# Mutating a minibinder against a SinR family protein

## The target and its site

The target is a SinR family protein from Alphaproteobacteria, and the sequence used may represent a single domain. The site comprises a β-strand, its adjoining loops and nearby helices. All structures and outcomes here were computed, and none rests on a binding measurement.

Target sequence: MSYMIGYDLNREGENYSKKDAALRKHIKEKYPTYWAHLDSTFIVVTDLSAKQIRDDLLPFIDDNDELLVAKLSGEGAWRGFSESGSKWLKDHL

Starting minibinder, 84 residues: MTVEVEIRPNGSVTIRAGDDEMGIGASTSISTIISLFVDAAREVAPPRTTARAARLLARLLRRRRRRRSRLRIDARNEITVTEN

Computed backbone of the complex, before any changes:
């Protein structure tokens, strides 16, 4: 199942760069089938539910941060991506 | 602009090309991984360099199980393989 993960980490906190790096590292390690191109956005393929993904990411999210996890239906359209990114999307959406 | 492939010890693969980063699960066939790599490499390297890199990557994918391997094509079209 494919999911879109979108997040907005508050830059007012002191360790924004470390938080952002830790979150991205965790997503790539936990969800090894992924695409990352758009800012603060991942598409991942997993057997977990949206709620389970959200709960897995909560340790990286504080009170001023925002997180959305949405299941993708398999229909997609896009413009301006590379051929390799487009192929990944065709193979996994 | 460069392209890099990392093969993790668990068999998953990461391809980085420009602003794209793609993770490919461990159960994915070698032919699929090579196809994604070739598409990415064509954007930054000549056909001969891409073909050489693809052959090296195929050998790494068939051989590696326990070590992290990286294959990189740099901006000068030089291919580097490192293994840890």
């Amino acid at each position: 199942m494919s999911y879109m993960i979108g997040y907005d980490l508050n830059r007012e906190g002191e360790n924004y760069s470390k938080k952002d790096a830790a979150l991205r590292k965790h997503i790539k390690e936990k969800y090894p089938t992924y695409w990352a191109h758009l800012d603060s956005t991942f598409i991942v393929v997993t057997d977990l539910s949206a709620k389970q993904i959200r709960d897995d990411l909560l340790p990286f999210i504080d009170d001023n941060d925002e997180l959305l996890v949405a299941k993708l239906s398999g229909e997609g359209a896009w413009r301006g991506f590379s051929e390799s990114g487009s192929k990944w999307l065709k193979d996994h959406l | 602009m460069t392209v890099e492939v990392e093969i993790r010890p668990n068999g998953s693969v990461t391809i980085r090309a420009g602003d794209d980063e793609m993770g490919i699960g461990a159960s994915t066939s070698i032919s699929t991984i090579i196809s994604l790599f070739v598409d990415a490499a064509r954007e930054v390297a000549p056909p001969r360099t891409t073909a050489r890199a693809a052959r090296l990557l195929a050998r790494l994918l068939r051989r590696r199980r326990r070590r992290r391997s990286r294959l990189r094509i740099d901006a000068r079209n030089e291919i580097t393989v490192t293994e840890n």

In the starting model, the binder's third strand paired with the target segment from Pro32 to Ala36. Its first helix lay against the target helix bearing Glu83, Ser84 and Lys87. Each round mutated the binder and compared the result with the working design, the best obtained up to that point.

## The third strand and its neighbors

Round 1 combined Arg8Met, Asp20Pro, Ala40Leu and Glu43Leu. Asp20 had hydrogen-bonded to target Trp35, His37 and Ser82, and Glu43 to the backbone of target Glu83, while Arg8 and Ala40 only grazed the target. The variant was a poorer predicted binder and was dropped. It could not be placed reliably. Proline lacks a backbone NH and may have disrupted the strand, although the other mutations could also be responsible.

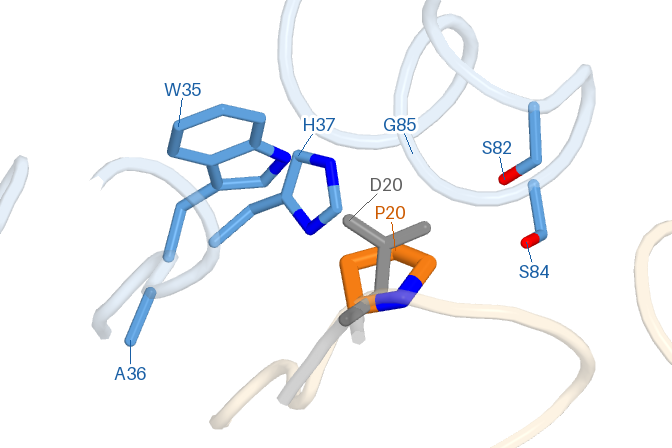
Asp20Pro beside target Trp35, His37 and Ser82, with the old side chain in gray, the new one in orange and target residues in blue. Here and below, any dashes link polar atoms that lie close in one sampled model; the description keeps to bonds found in a majority of the models.

Round 2 tested Asp20Gly alone, removing the side chain that rested on target His37 and bonded to the residues around it. Computed binding went down, and the mutation was discarded. No dependable binding mode emerged, suggesting that position 20 needs a side chain to fill this space or steady the strand.

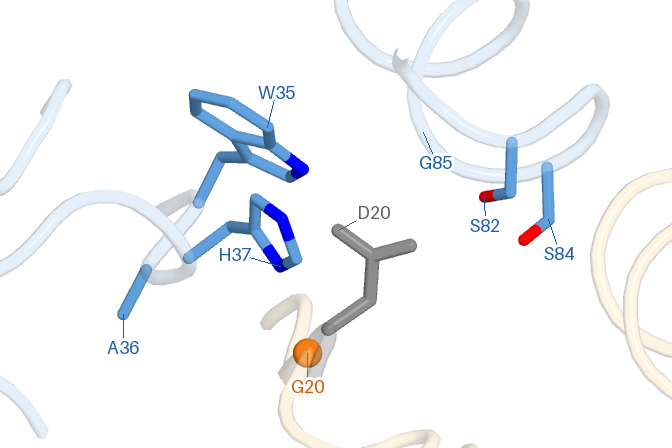
Asp20Gly with target Trp35, His37 and Ser82.

Round 3 introduced Arg8Gln, Asp19Glu, Glu21Arg and Glu43His. Glu21 had formed a salt bridge with target Lys28 and a hydrogen bond with Tyr34. Glu43 bonded to the target backbone, and Arg8 and Asp19 were peripheral. The set was predicted to destabilize the complex and was rejected. The binder's position became uncertain. An arginine facing Lys28 is one plausible cause, since it would turn attraction into repulsion.

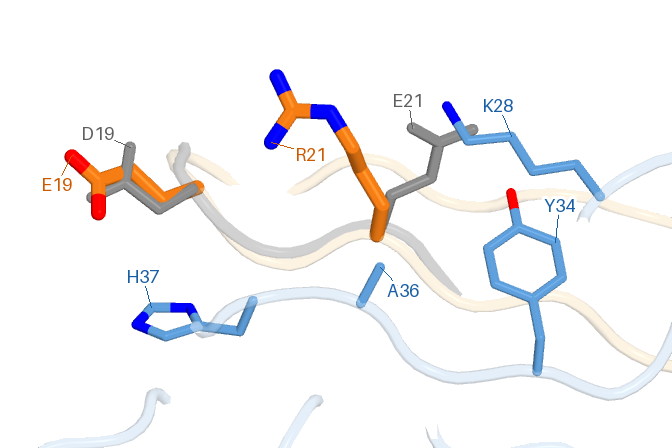
Glu21Arg and Asp19Glu near target Lys28, Tyr34, Ala36 and His37.

In round 4, Asp20Met put a flexible, nonpolar side chain in place of the one bonded to target Trp35, His37 and Ser82. Computed binding was essentially unchanged, so the starting design stayed. Met20 packed against target Trp35, His37 and Gly85, and this contact apparently compensated for the lost hydrogen bonds.

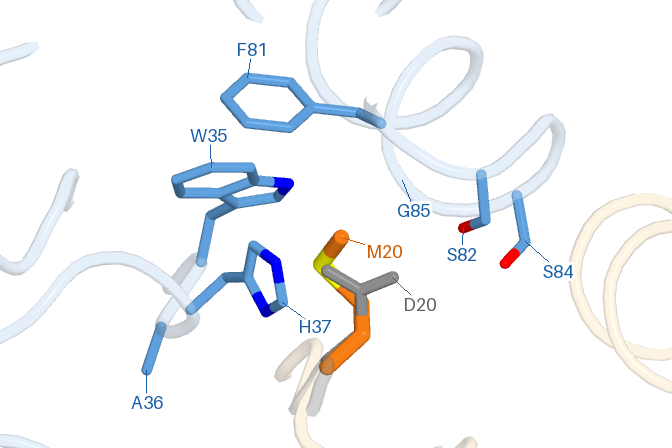
Asp20Met with target Trp35, His37 and Gly85.

Round 5 paired Ala17Gln, at a second-strand position without persistent target contact, with Asp20Leu at the same polar contact. The result was a better predicted binder and became the working design. Gln17 hydrogen-bonded to target Ser82 and Ser84, Leu20 lay against Trp35 and His37, and binder Thr14 gained a hydrogen bond to target Tyr34. The pair may have supplied both polar contact and aromatic-ring packing, but this round did not separate their contributions.

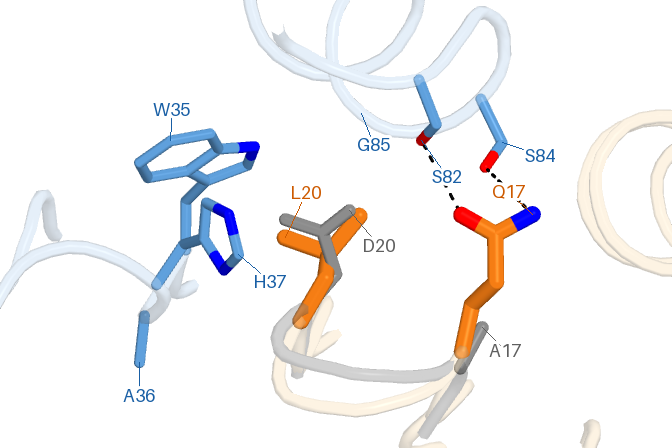
Asp20Leu and Ala17Gln among target Trp35, His37, Ser82 and Ser84.

Round 6 made Gln17Thr, Glu21Trp, Met22Trp and Gly23Ile. Gln17 had bonded to the target serines, Glu21 to Lys28 and Tyr34, and Gly23 through its backbone to Tyr34 and Trp88. Met22 had rested on Ser84 and Trp88. Computed binding fell, and none of the mutations was kept. The binder docked differently, with Trp21 and Ile23 pairing with the backbone of target Trp78 and Gly76, respectively. The enlarged strand probably no longer fitted its original site.

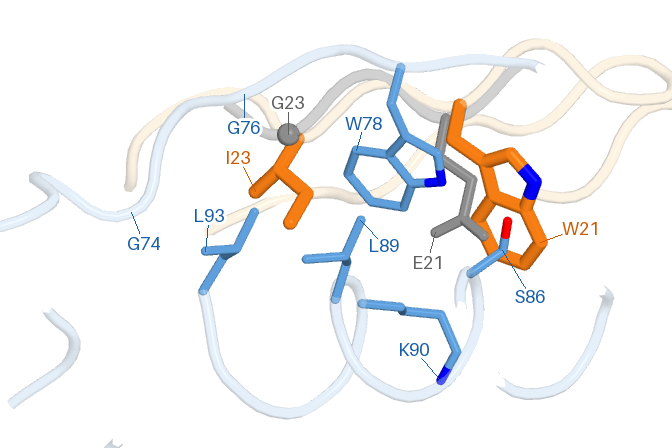
Glu21Trp and Gly23Ile near target Gly76, Trp78 and Leu93, with the old binder superimposed on the new pose.

## The first helix and the second strand

Round 7 tested Asp39Leu in the first helix, where the aspartate formed a salt bridge with target Lys87 in the working design. The mutation was predicted to stabilize the complex greatly and was carried forward. Leu39 packed on target Ser84 and Lys87, and binder Leu36 also reached Ser84. Lysine has a long hydrocarbon stem, and covering it was probably worth more than an exposed charge pair competing with water.

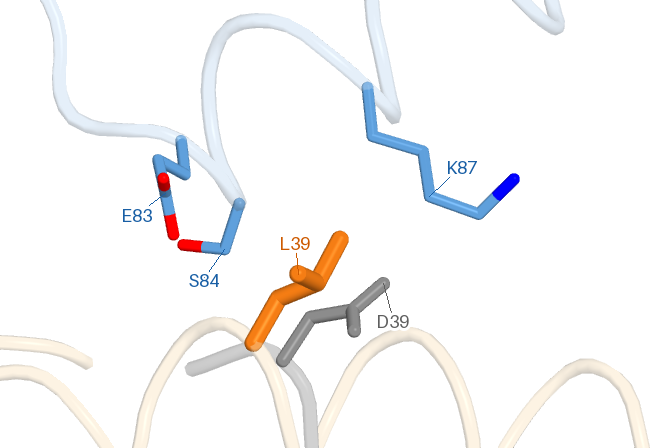
Asp39Leu against target Glu83, Ser84 and Lys87.

In round 8, Gln17Glu added a charge to the side chain bonded to target Ser82 and Ser84. Predicted binding held steady, and Gln17 was retained. Glu17 bonded to the same serines, consistent with their hydroxyls being able to donate to either an amide or a carboxylate.

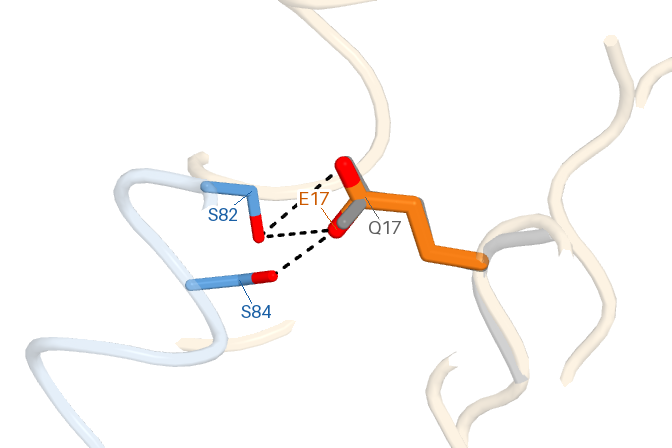
Gln17Glu with target Ser82 and Ser84.

## Along the strand pairing

Round 9 made Gly23Met, at a residue whose backbone hydrogen-bonded to target Tyr34 and Trp88. Computed binding went down sharply, and the glycine stayed. Met23 kept those bonds and packed on target Pro32, Thr33 and Tyr34. However, binder Ile24 and Gly25 lost their backbone bonds to Pro32 and Thr33, and binder Thr14 lost its bond to Tyr34. The bulky side chain likely pried apart the end of the strand pairing.

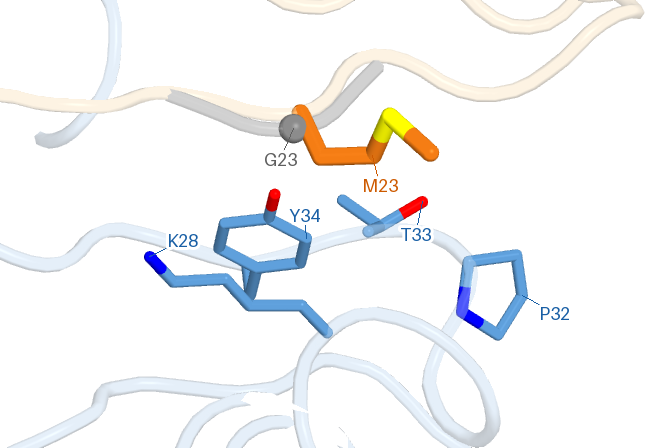
Gly23Met beside target Pro32, Thr33 and Tyr34.

Round 10 applied Leu20Asp, restoring the starting residue where leucine covered target Trp35 and His37. This was a poorer predicted binder and was set aside. Asp20 hydrogen-bonded to target His37 and Ser82 but did not pack on Trp35, and binder Gln17 lost its bond to Ser82. Leucine was therefore preferable in this background, perhaps because it is cheaper to shield from water and does not compete with Gln17.

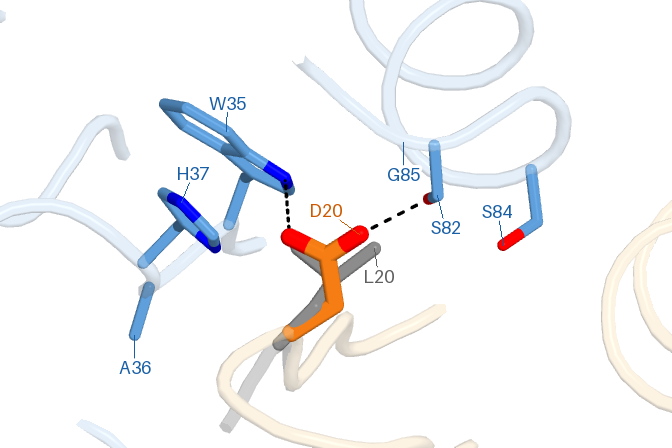
Leu20Asp with target Trp35, His37 and Ser82.

Round 11 tested Gly25Ala in the loop after the third strand, where the glycine backbone bonded to target Thr33. The predicted effect was negligible, and the working design stood. Ala25 only brushed target Pro32 and Thr33, while other contacts were exchanged, including a new bond from binder Arg8 to the backbone of target Lys28. The Thr33 bond appeared dispensable.

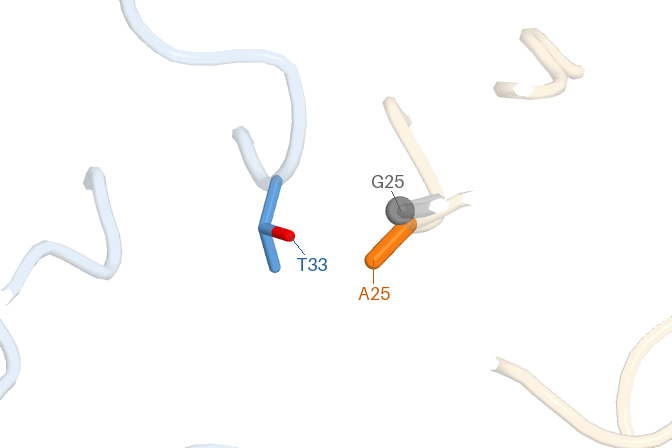
Gly25Ala next to target Thr33.

## Across the strand and helix contacts

Round 12 combined Glu21Asn, Gly23Leu, Ile24Val and Leu36Ile. The original strand residues had supplied the salt bridge to target Lys28 and backbone pairing with Ala36, Tyr34 and Pro32, while Leu36 lay on Ser84 and Lys87. The combination was predicted to destabilize the complex severely and was not adopted. No trustworthy arrangement was found. Bulk at position 23, as in round 9, and loss of the acid at 21 were both possible causes.

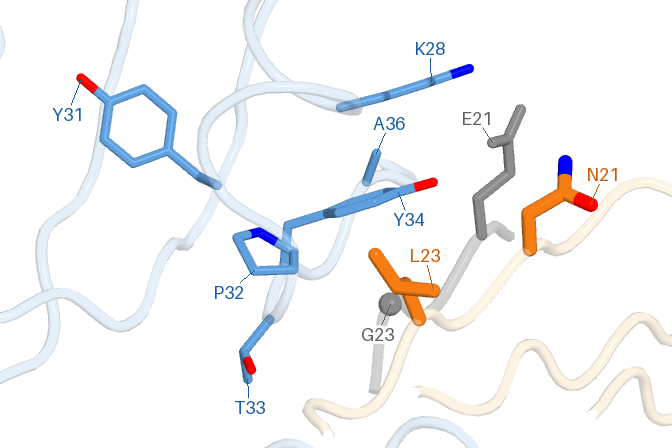
Gly23Leu and Glu21Asn along target Lys28, Pro32, Tyr34 and Ala36.

Round 13 paired Glu21Lys, reversing the charge opposite target Lys28, with Leu36Met at the contact with target Ser84 and Lys87. The variant was a much poorer predicted binder and was rejected. Lys21 kept the backbone pairing with Ala36 but lost the salt bridge and the hydrogen bond to Tyr34. Met36 maintained its packing and reached target Trp88, making the charge reversal the likelier cause.

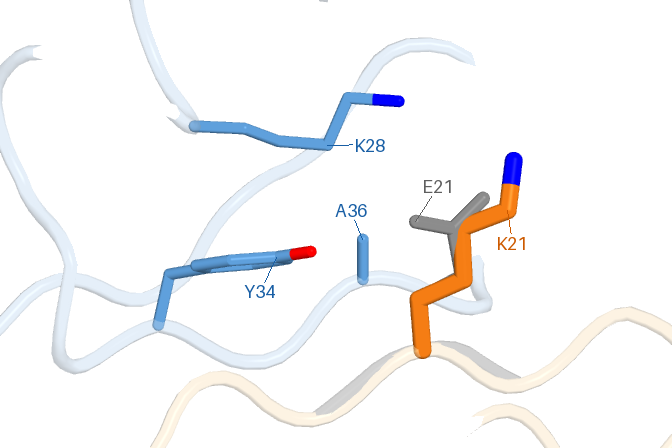
Glu21Lys with target Lys28, Tyr34 and Ala36.

Round 14 introduced Leu20Tyr, Gly23Ser, Ile24Met and Leu36Asn. Leu20 had covered target Trp35 and His37, Gly23 and Ile24 had paired with the target strand, and Leu36 had touched Ser84 and Lys87. Computed binding stayed about level, so the set was not carried forward. Tyr20 extended its packing to target Phe81, Ser82 and Gly85, and Ser23 preserved the pairing while bonding to the Pro32 backbone. Met24 lost its own bond to Pro32, and Asn36 packed only on Lys87. Gains and losses may have canceled, with serine small enough to be accommodated at 23.

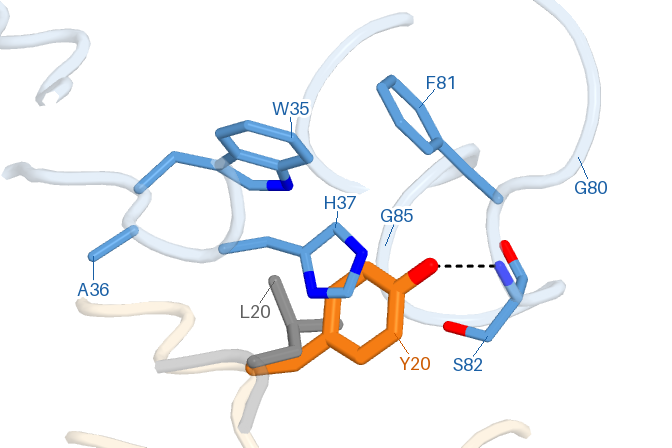
Leu20Tyr among target Trp35, His37, Phe81, Ser82 and Gly85.

Round 15 made Glu21Gly, Leu36Val, Ala40Leu and Glu43Arg. Glu21 had engaged target Lys28 and Tyr34, Leu36 had packed on the target helix, and Ala40 had skimmed Ser84. Glu43 had bonded to the backbone of target Glu83 despite their like charges. Computed binding dropped steeply, and the variant was discarded. The model gave no reliable placement. Removing the Glu21 side chain may have contributed, as may crowding at position 40.

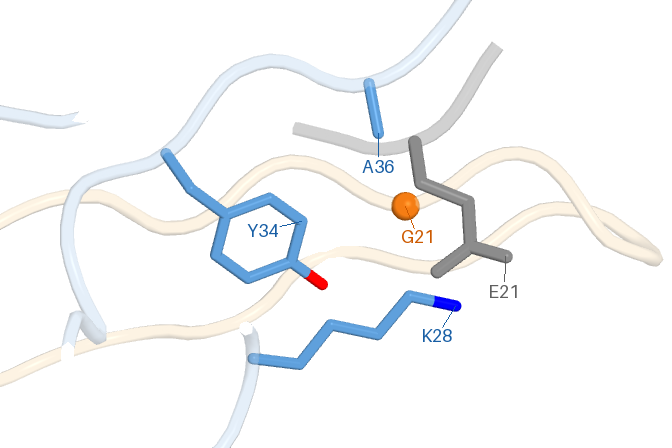
Glu21Gly near target Lys28, Tyr34 and Ala36.

Round 16 combined Leu20Ala, Leu36Asp, Ala40Met and Glu43Val. The leucines had covered the target's Trp35–His37 and Ser84–Lys87 surfaces, Ala40 had made marginal contact, and Glu43 had touched Ser82 and Glu83. A large destabilization of the complex was predicted, and the working design was kept. The binding geometry was unresolved. Reduced nonpolar coverage on both strand and helix was a plausible explanation, though no mutation was isolated.

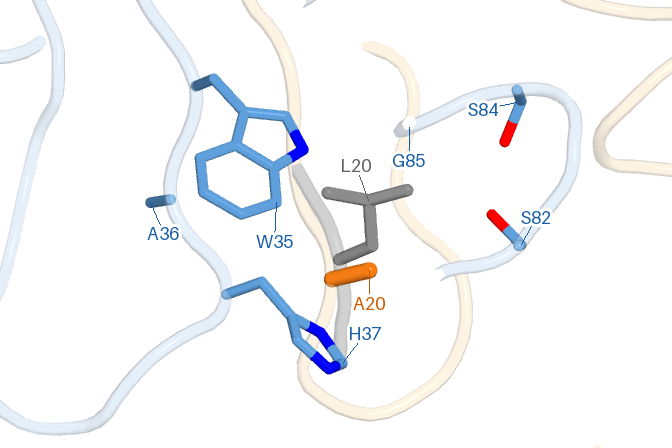
Leu20Ala with target Trp35, His37 and Ser82.

Round 17 tested Met22Leu, Ile24Phe, Ser27Asp and Leu36Thr. Met22 had packed on target Ser84 and Trp88, Ile24 had held Pro32 through its backbone, and Leu36 had rested on Ser84 and Lys87. Ser27, in a loop, had no lasting contact. Computed binding went up, and this became the working design. Leu22 added packing on target Trp35 and Gly85, while Phe24 kept the backbone bond and reached Trp88 and His92. Thr36 retained the helix contacts, Asp27 remained unengaged, and Gln17 lost its serine bonds. Fuller coverage of the target's aromatic rings may explain the gain, which belonged to the set as a whole.

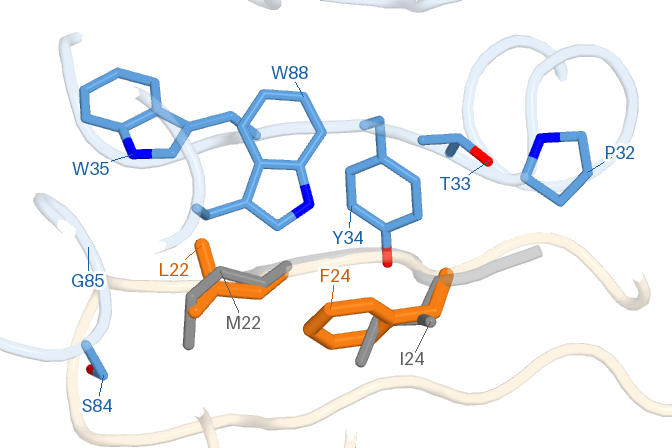
Met22Leu and Ile24Phe near target Pro32, Trp35, Ser84, Gly85 and Trp88.

Round 18 made Asp19Val, Leu20Ile, Glu21Arg and Phe24Leu. Asp19 had been peripheral, Leu20 had packed on target His37 and Gly85, Glu21 had formed salt bridges with target Arg24 and Lys28, and Phe24 had covered Trp88 and His92. The variant was a far poorer predicted binder and was dropped. Ile20 still touched His37, but Arg21 placed a positive charge near Lys28, and Leu24 no longer packed on the aromatic rings. Repulsion and lost packing probably both contributed.

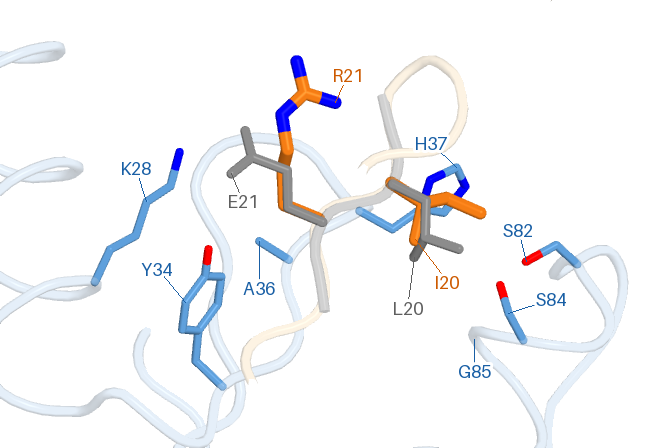
Glu21Arg and Leu20Ile near target Lys28, Tyr34, His37 and Ser82.

## The complete interface

The best design overall came from round 17. It carried Ala17Gln, Asp20Leu, Met22Leu, Ile24Phe, Ser27Asp, Leu36Thr and Asp39Leu. It was a far better predicted binder than the starting design, and its interface was modelled with confidence.

Final sequence: MTVEVEIRPNGSVTIRQGDLELGFGADTSISTIISTFVLAAREVAPPRTTARAARLLARLLRRRRRRRSRLRIDARNEITVTEN

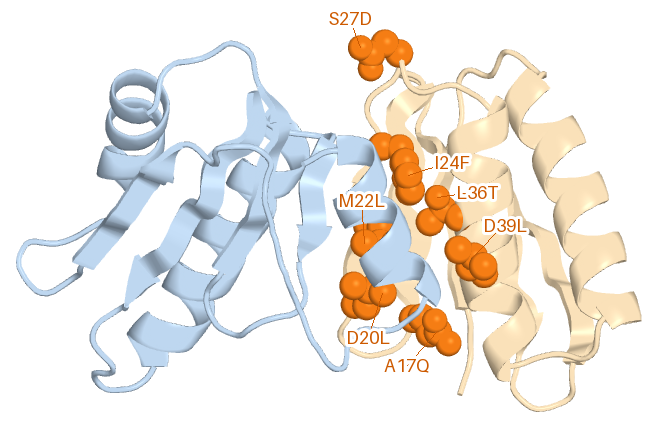
The final complex, with the target in pale blue, the binder in pale orange and side chains that differ from the start as orange spheres.

The predictions favored a binder strand paired with target Pro32 to Ala36, with a distinct role for each side chain. Position 20 favored leucine against target His37, tolerated methionine, and did worse with glycine or, in the later design, aspartate. Position 21 favored glutamate facing target Arg24, Lys28 and Tyr34. Every variant replacing it fared worse, although each also carried other mutations. Position 23 favored glycine, with serine tolerated in combination. Leucine at 22 and phenylalanine at 24, introduced within one set, covered the surface around target Trp88.

On the binder's helix, the clearest predicted gain came from leucine at 39, packed against target Ser84 and Lys87. Position 36 accepted threonine against the same residues, and binder Ser35, Arg42 and Glu43 added polar contacts to target Lys87 and Glu83. The predictions argued against bulk at 23, a positive charge at 21, and keeping aspartate at 20 or 39 where a leucine could pack.